Recognition of a thioredoxin-like ferredoxin by a minibinder

A phenylalanine sits on a loop of the thioredoxin-like [2Fe-2S] ferredoxin from Caloramator, offering a flat, nonpolar ring to an approaching partner. The site around it takes in a strand and a helical stretch bearing histidine, tyrosine and methionine. The partner here is a minibinder of 93 residues. Nothing has been tested at the bench, so every structure and every effect on binding comes from computation.

Target sequence: MISVHICVGSSCHLKGSYQIMKIFQEIIKNKNLEEKIDLKASFCLGNCTKGVSIKVNNEIFGNINPENAKEKFDEYILKKVNNND

Starting binder: SPDFDFSKFNFEPEEVDEENLANYVFGIIYYKDPEKRRSLARKAARKVPNSEILELLISELEDFYEVFKNSEDKDEEYIEAIKFALEIVRAKQ

Co-folded model of the target and the binder:
Amino acid sequence: MISVHICVGSSCHLKGSYQIMKIFQEIIKNKNLEEKIDLKASFCLGNCTKGVSIKVNNEIFGNINPENAKEKFDEYILKKVNNND
Amino acid sequence: SPDFDFSKFNFEPEEVDEENLANYVFGIIYYKDPEKRRSLARKAARKVPNSEILELLISELEDFYEVFKNSEDKDEEYIEAIKFALEIVRAKQ
């Protein structure tokens, strides 16, 4: 199970966190990843000046927006799901 | 407008603590069914474990209120959800 937190604080809302949450949930559903990814919300963990931040397990990634959300999902999340042990 | 699909997102984790509060706030504001948004607000207020978490909840809802109130494209539905939640949660102070 991979834990993914999306920052949903009010400043991250202005940067598109709602849209990112929606895009991630749709990808998880369409790829049947519900049993492998635990998608959660988080309040802002720090400086988010250039986009929304997410936490994937213990790693934090920034500069996420609705336009690059699918690419970032593939890069930061899907790769970990597909990894062998 | 609120259209978030809820089938696998956990809007009401069993514990209301600093880590899980964000899930409640997200549901309170964005859940598509207004009655569920109100139910989530009542449940969060009931399950808040201490005054520190209560103050965090109020502070986050107040910050959201300012963001939506000052937005030119503001959906009144979001504003009404936040106002309802603040009324309930502030009564617990």

That phenylalanine is target F43, and binder L21, A22, V25 and E60 gather around it. From the binder's first helix, F26 lies against target V8, Y18 and M21, and Y30 against target H13 and Y18. The third helix covers target G9, S10, H13 and L14, while the N-terminal loop brings binder F4 and F9 to target M21. Each trial makes a few swaps in the binder and is compared with the reference, the best design so far.

Trial 1 makes F4->Q, L21->I and F64->N, which together are predicted to be detrimental to binding. In the reference, binder F4 rests on target Y18, M21, K22 and Q25, binder L21 on target F43, and binder F64 on target G9, S10 and H13. The variant has no reliable pose. Trading aromatic rings for small polar amides plausibly gives up buried surface.

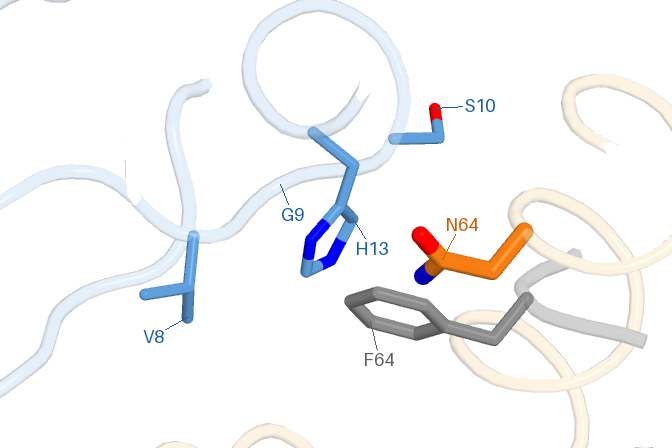
F64->N beside target V8, G9, S10 and H13, with the old side chain gray, the new one orange and target residues blue. The close-ups each come from a single predicted structure, whose polar contacts are dashed; the text goes by what most predictions agree on, which may be fewer bonds.

In trial 2, the D5->N, E19->F, E60->I variant looks like a far worse binder than the reference in the prediction. Binder D5 and E19 only graze the target, whereas E60 lies against target F43. Isoleucine might seem a natural neighbour for that ring, but the variant cannot be placed with confidence, and the old contacts do not explain why.

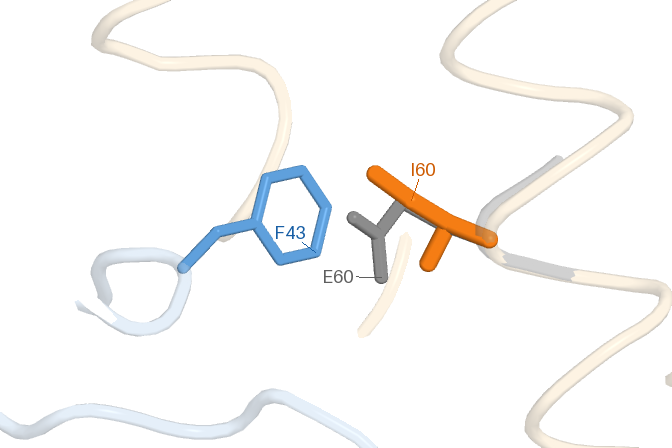
E60->I near target F43, with the variant laid onto the earlier pose.

When it comes to P2->V, A22->M and F26->V in trial 3, predicted binding gets much worse. Binder P2 is peripheral, but A22 fits against target A41, S42 and F43, where methionine may be too long. Valine probably cannot span target V8, Y18 and M21 as binder F26 does. No dependable pose emerges.

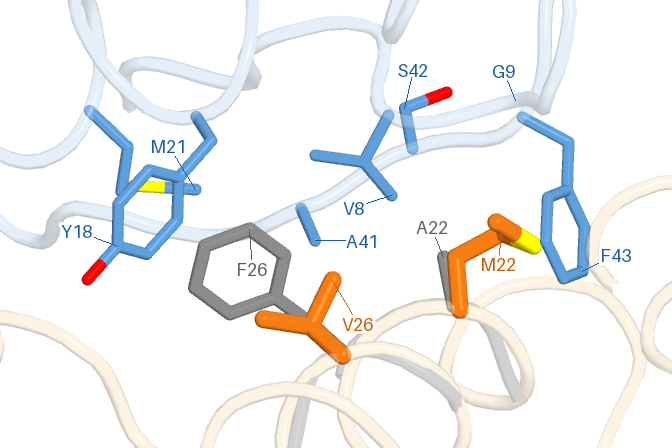
A22->M and F26->V, laid onto the earlier pose, with target V8, Y18, M21, A41 and F43.

The S71->E, E80->N form of trial 4 is computed to perform better than the reference. Binder S71, on a loop just past the third helix, has no steady contact, while the longer glutamate hydrogen-bonds to target H13, a natural partner for a carboxylate. Position 80 stays clear of the target, and binder N23 gains packing on target A41. The new bond is a likely contributor, though it is not isolated. Both swaps enter the reference.

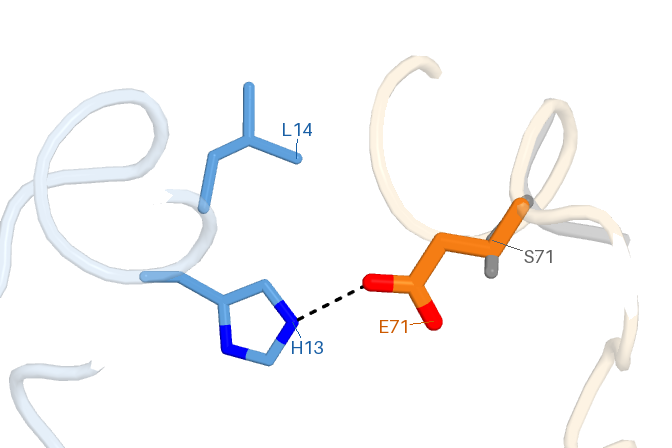
S71->E beside target H13 and L14.

Under F26->W and V67->D in trial 5, the modelled interaction is strongly disfavoured, and the pose becomes uncertain. Tryptophan may overfill the space binder F26 occupies among target V8, Y18 and M21. Aspartate puts a charge where binder V67 meets target S10 and L14, and burying a charge against leucine is usually costly.

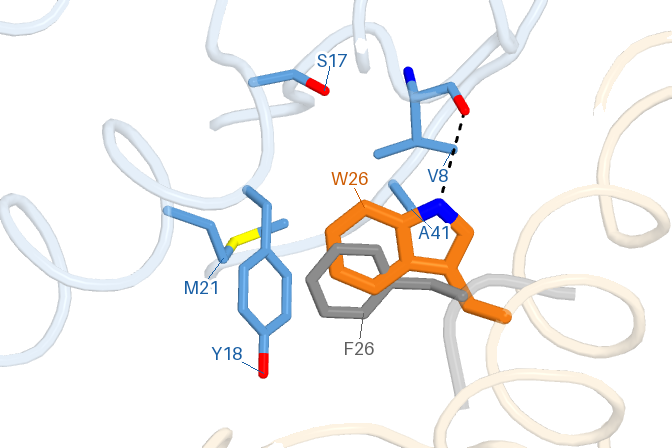
F26->W among target V8, S17, Y18, M21 and A41.

In trial 6, F4->G and F9->S are expected to lower affinity. In the current reference, binder F4 leans on target K22 and Q25, and binder F9 on target M21, L39, K40 and A41. Neither small replacement keeps a steady contact, and the salt bridge from binder K8 to target E35 goes too. Binder F11 moves onto target M21, apparently without making up the loss.

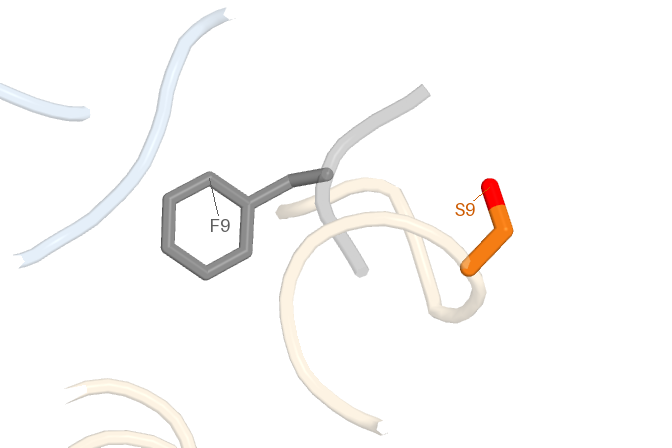
F9->S, with the old binder laid onto the new pose and no target residue close enough to draw.

Trial 7 pairs F4->D with E71->D, and the predicted effect on binding is about neutral. Binder D4 merely brushes target K29, and the shorter acid at 71 loses the bond to target H13. The binder's K8 salt bridge and N23 packing also lapse. However, binder F6 settles onto target Y18, M21 and K22, which suggests that the loop can compensate with another ring. The reference is unchanged.

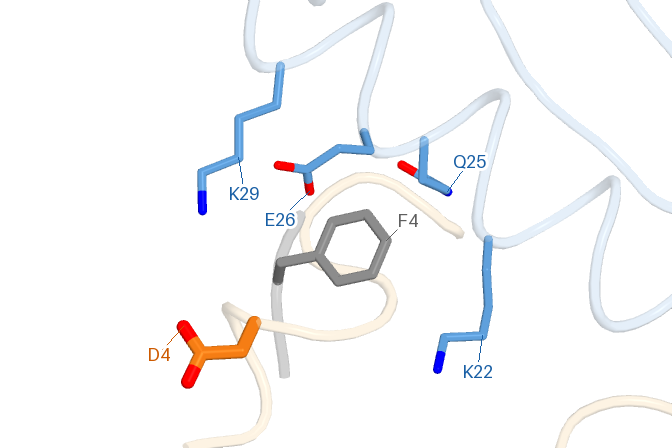
F4->D near target K22, Q25, E26 and K29.

The F4->Y, E60->A, E71->K variant of trial 8 looks, by prediction, like a worse binder than the reference. Tyrosine does not keep the hold of binder F4 on target K22 and Q25, although alanine at 60 still touches target F43. Binder K71 lies on target L14 instead of bonding to H13. Either lost contact could contribute.

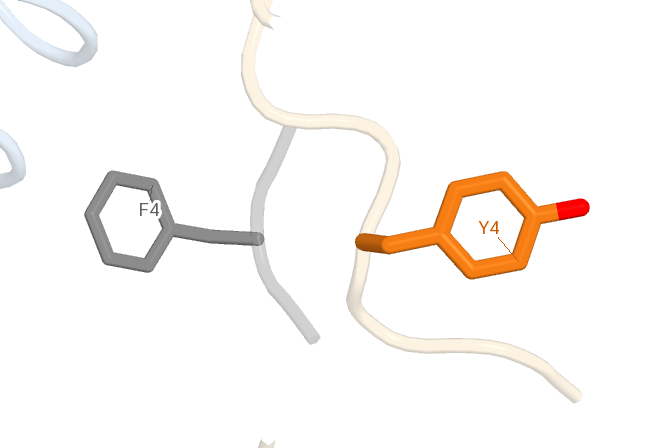
F4->Y, with the old binder laid onto the new pose and no target residue within drawing range.

With F9->H, Y30->F and E60->A in trial 9, modelled binding gets worse, and no pose is trustworthy. Histidine is more polar than binder F9, which faces target M21 and L39. Phenylalanine at 30 lacks the hydroxyl that can bond to target H13, and alanine at 60 offers target F43 less surface. Each is a possible cost.

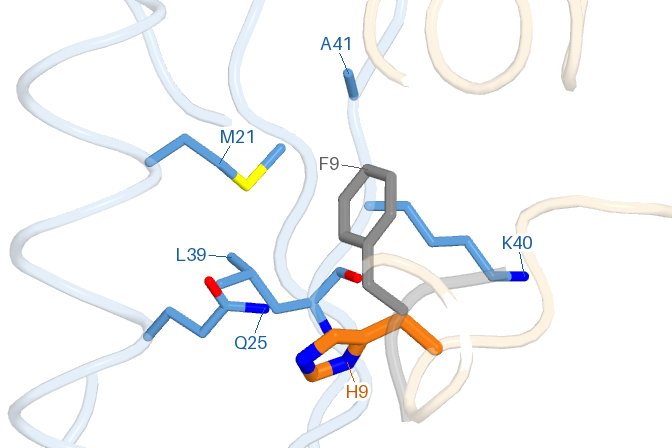
F9->H near target M21, Q25, L39, K40 and A41.

In trial 10, the F4->I, A22->R, F64->L form is predicted to perform far worse than the reference. Arginine brings bulk and charge to the close fit of binder A22 against target A41, S42 and F43. Flat rings also disappear from binder position 4, by target K22 and Q25, and position 64, over target G9 and S10. Without a reliable pose, crowding remains only an inference.

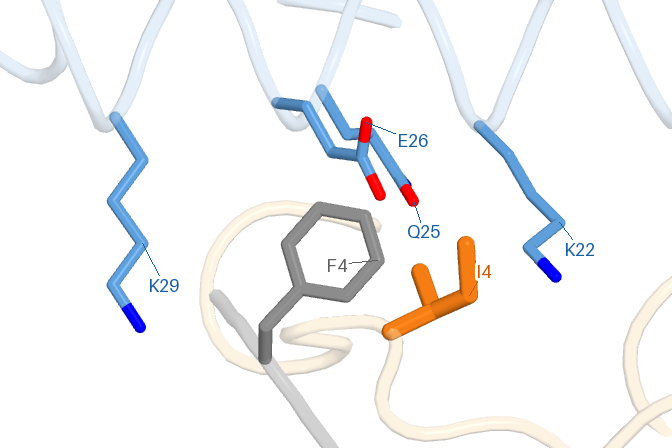
F4->I, laid onto the earlier pose, near target K22, Q25, E26 and K29.

Under the F26->N, E60->Q variant of trial 11, interaction is predicted to be heavily disfavoured, with no settled placement. Glutamine keeps the length of binder E60 beside target F43 but drops its charge. Asparagine is the more drastic swap, small and polar where target V8, Y18 and M21 present a largely nonpolar surface.

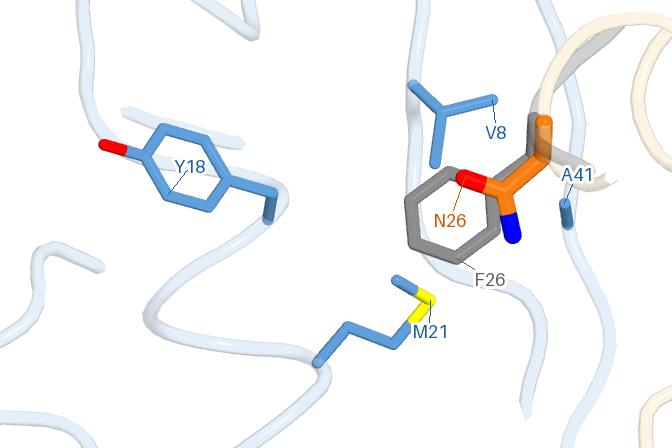
F26->N among target V8, Y18, M21 and A41.

F26->M and Y78->K, in trial 12, are expected to lower affinity, and the pose is again in doubt. Binder Y78 only skims target Y18. Methionine preserves the nonpolar character of binder F26, but a flexible chain may fit against target V8, Y18 and M21 less well than a rigid ring.

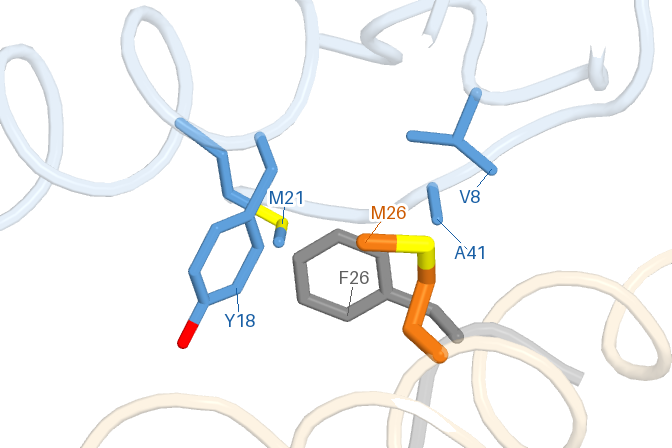
F26->M among target V8, Y18, M21 and A41.

Trial 13 combines F4->I, Y30->M and E60->L, which are computed to be severely detrimental. Methionine replaces both the ring and the hydroxyl with which binder Y30 engages target H13 and Y18. The other swaps put aliphatic groups by target K22 and F43. The variant finds no convincing pose, so being nonpolar seems insufficient for this set of positions.

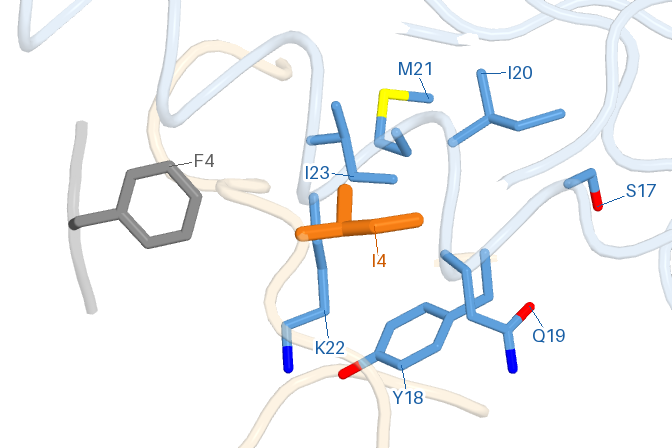
F4->I, laid onto the earlier pose, near target S17, Y18, M21 and K22.

In trial 14, the F4->W, F9->L, F26->L variant looks like a much worse binder in the model. The ring by target K22 and Q25 grows, while the binder's other two rings, both on target M21, give way to leucine. Its placement is unreliable, perhaps because these hydrophobic residues have the wrong shapes.

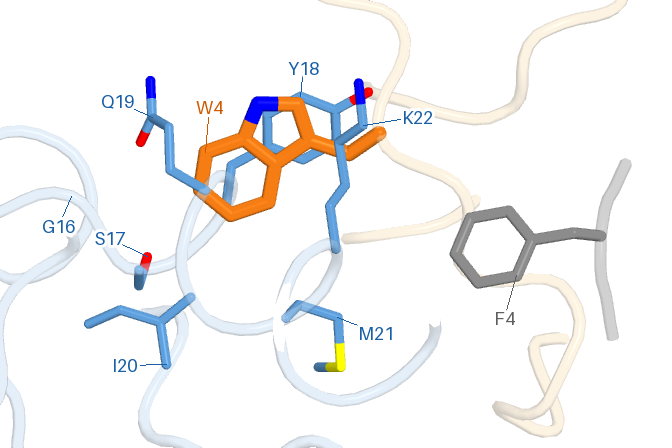
F4->W, laid onto the earlier pose, near target S17, Y18, M21 and K22.

As for F9->M and E71->S in trial 15, predicted binding gets worse. Binder M9 keeps target M21 and K40 but loses L39 and A41. The return to serine removes the bond to target H13, and binder K8 parts from target E35. This fits a benefit from glutamate at 71, though the loop changes may matter as much.

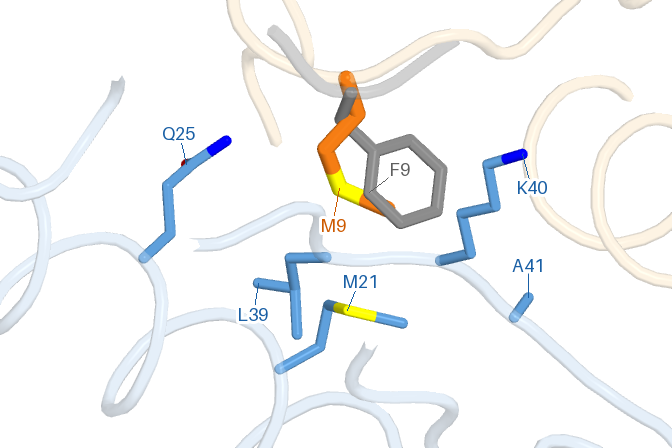
F9->M near target M21, Q25, L39, K40 and A41.

The K8->R, F68->L, A81->G form of trial 16 is predicted to perform far better than the reference. Like the lysine, binder R8 packs on target E34 and pairs with E35, but it adds a hydrogen bond to the E34 backbone, as suits a guanidinium group with several donors. Binder L68 maintains the contact with target H13, and position 81 remains off the interface. Elsewhere, binder S1 bonds to target K22, binder F4 takes over target L39 from binder F9, and binder F26 gains packing on target A41 as binder N23 loses it. Arginine may anchor the loop, but the credit cannot be divided. All three swaps are carried forward.

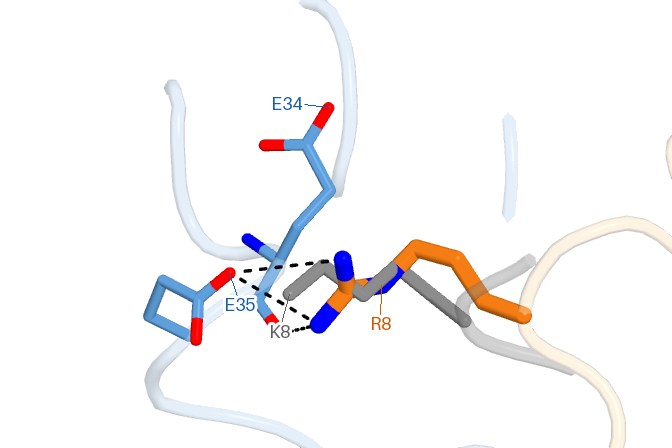
K8->R beside target E34 and E35.

Under D5->S, Y30->R and F64->V in trial 17, the computed interaction is strongly disfavoured, and no clear pose results. Binder D5 bonds to target Q25 through a backbone group, an interaction serine could in principle keep. Likelier costs are a positive charge in place of binder Y30 against target H13 and Y18, and a valine too small to cover target V8, G9, S10 and H13.

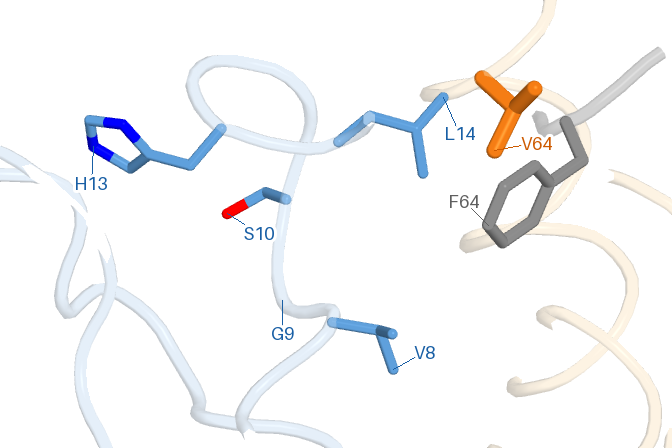
F64->V near target V8, G9, S10, H13 and L14.

In trial 18, N23->S and K69->I are expected to lower affinity. Binder N23 hydrogen-bonds to the backbone of target A41, which the shorter serine hardly reaches. Position 69 has no steady contact before or after. Binder R8 also loses its grip on target E34, and target L39 passes from binder F4 back to F9. The missing backbone bonds plausibly explain the decline.

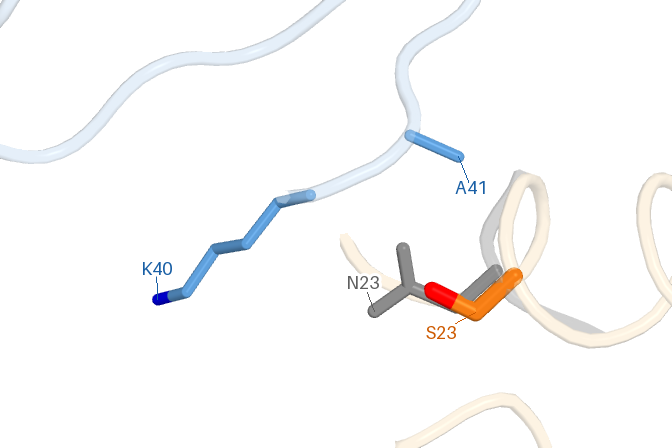
N23->S beside target K40 and A41.

The best design overall is that of trial 16, carrying K8->R, F68->L, S71->E, E80->N and A81->G. It has a confidently modelled interface and is predicted to bind far better than the start.

Final binder: SPDFDFSRFNFEPEEVDEENLANYVFGIIYYKDPEKRRSLARKAARKVPNSEILELLISELEDFYEVLKNEEDKDEEYINGIKFALEIVRAKQ

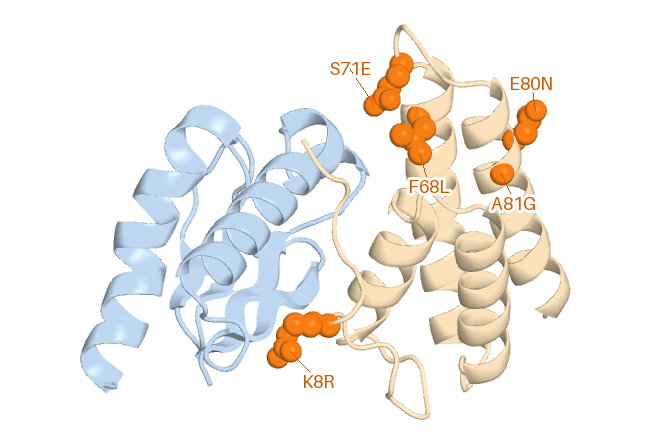
The final complex, with the target pale blue, the binder pale orange and side chains that differ from the start as orange spheres.

The predictions favor an aromatic core, although no swap is tested alone. Binder F26 covers target V8, Y18, M21 and A41, binder Y30 packs on and bonds to target H13, and binder F64 lies over target G9 and S10. Every variant that replaces one of them fares worse. Around target F43, the favored arrangement keeps a small A22, nonpolar L21 and V25, and E60, whose advantage the contacts leave unexplained. The binder's N-terminal loop does best with F9 and a ring against target Y18 and K22, supplied by F4 or possibly F6.

At the rim, the predictions favor polar side chains with enough reach: binder R8 for target E34 and E35, binder N23 for the target A41 backbone, and binder E71 for target H13, with leucine accepted at nearby position 68. They argue against bulk at binder position 22, charge at 30 or 67, and exchanging the core rings for smaller, larger or more flexible groups.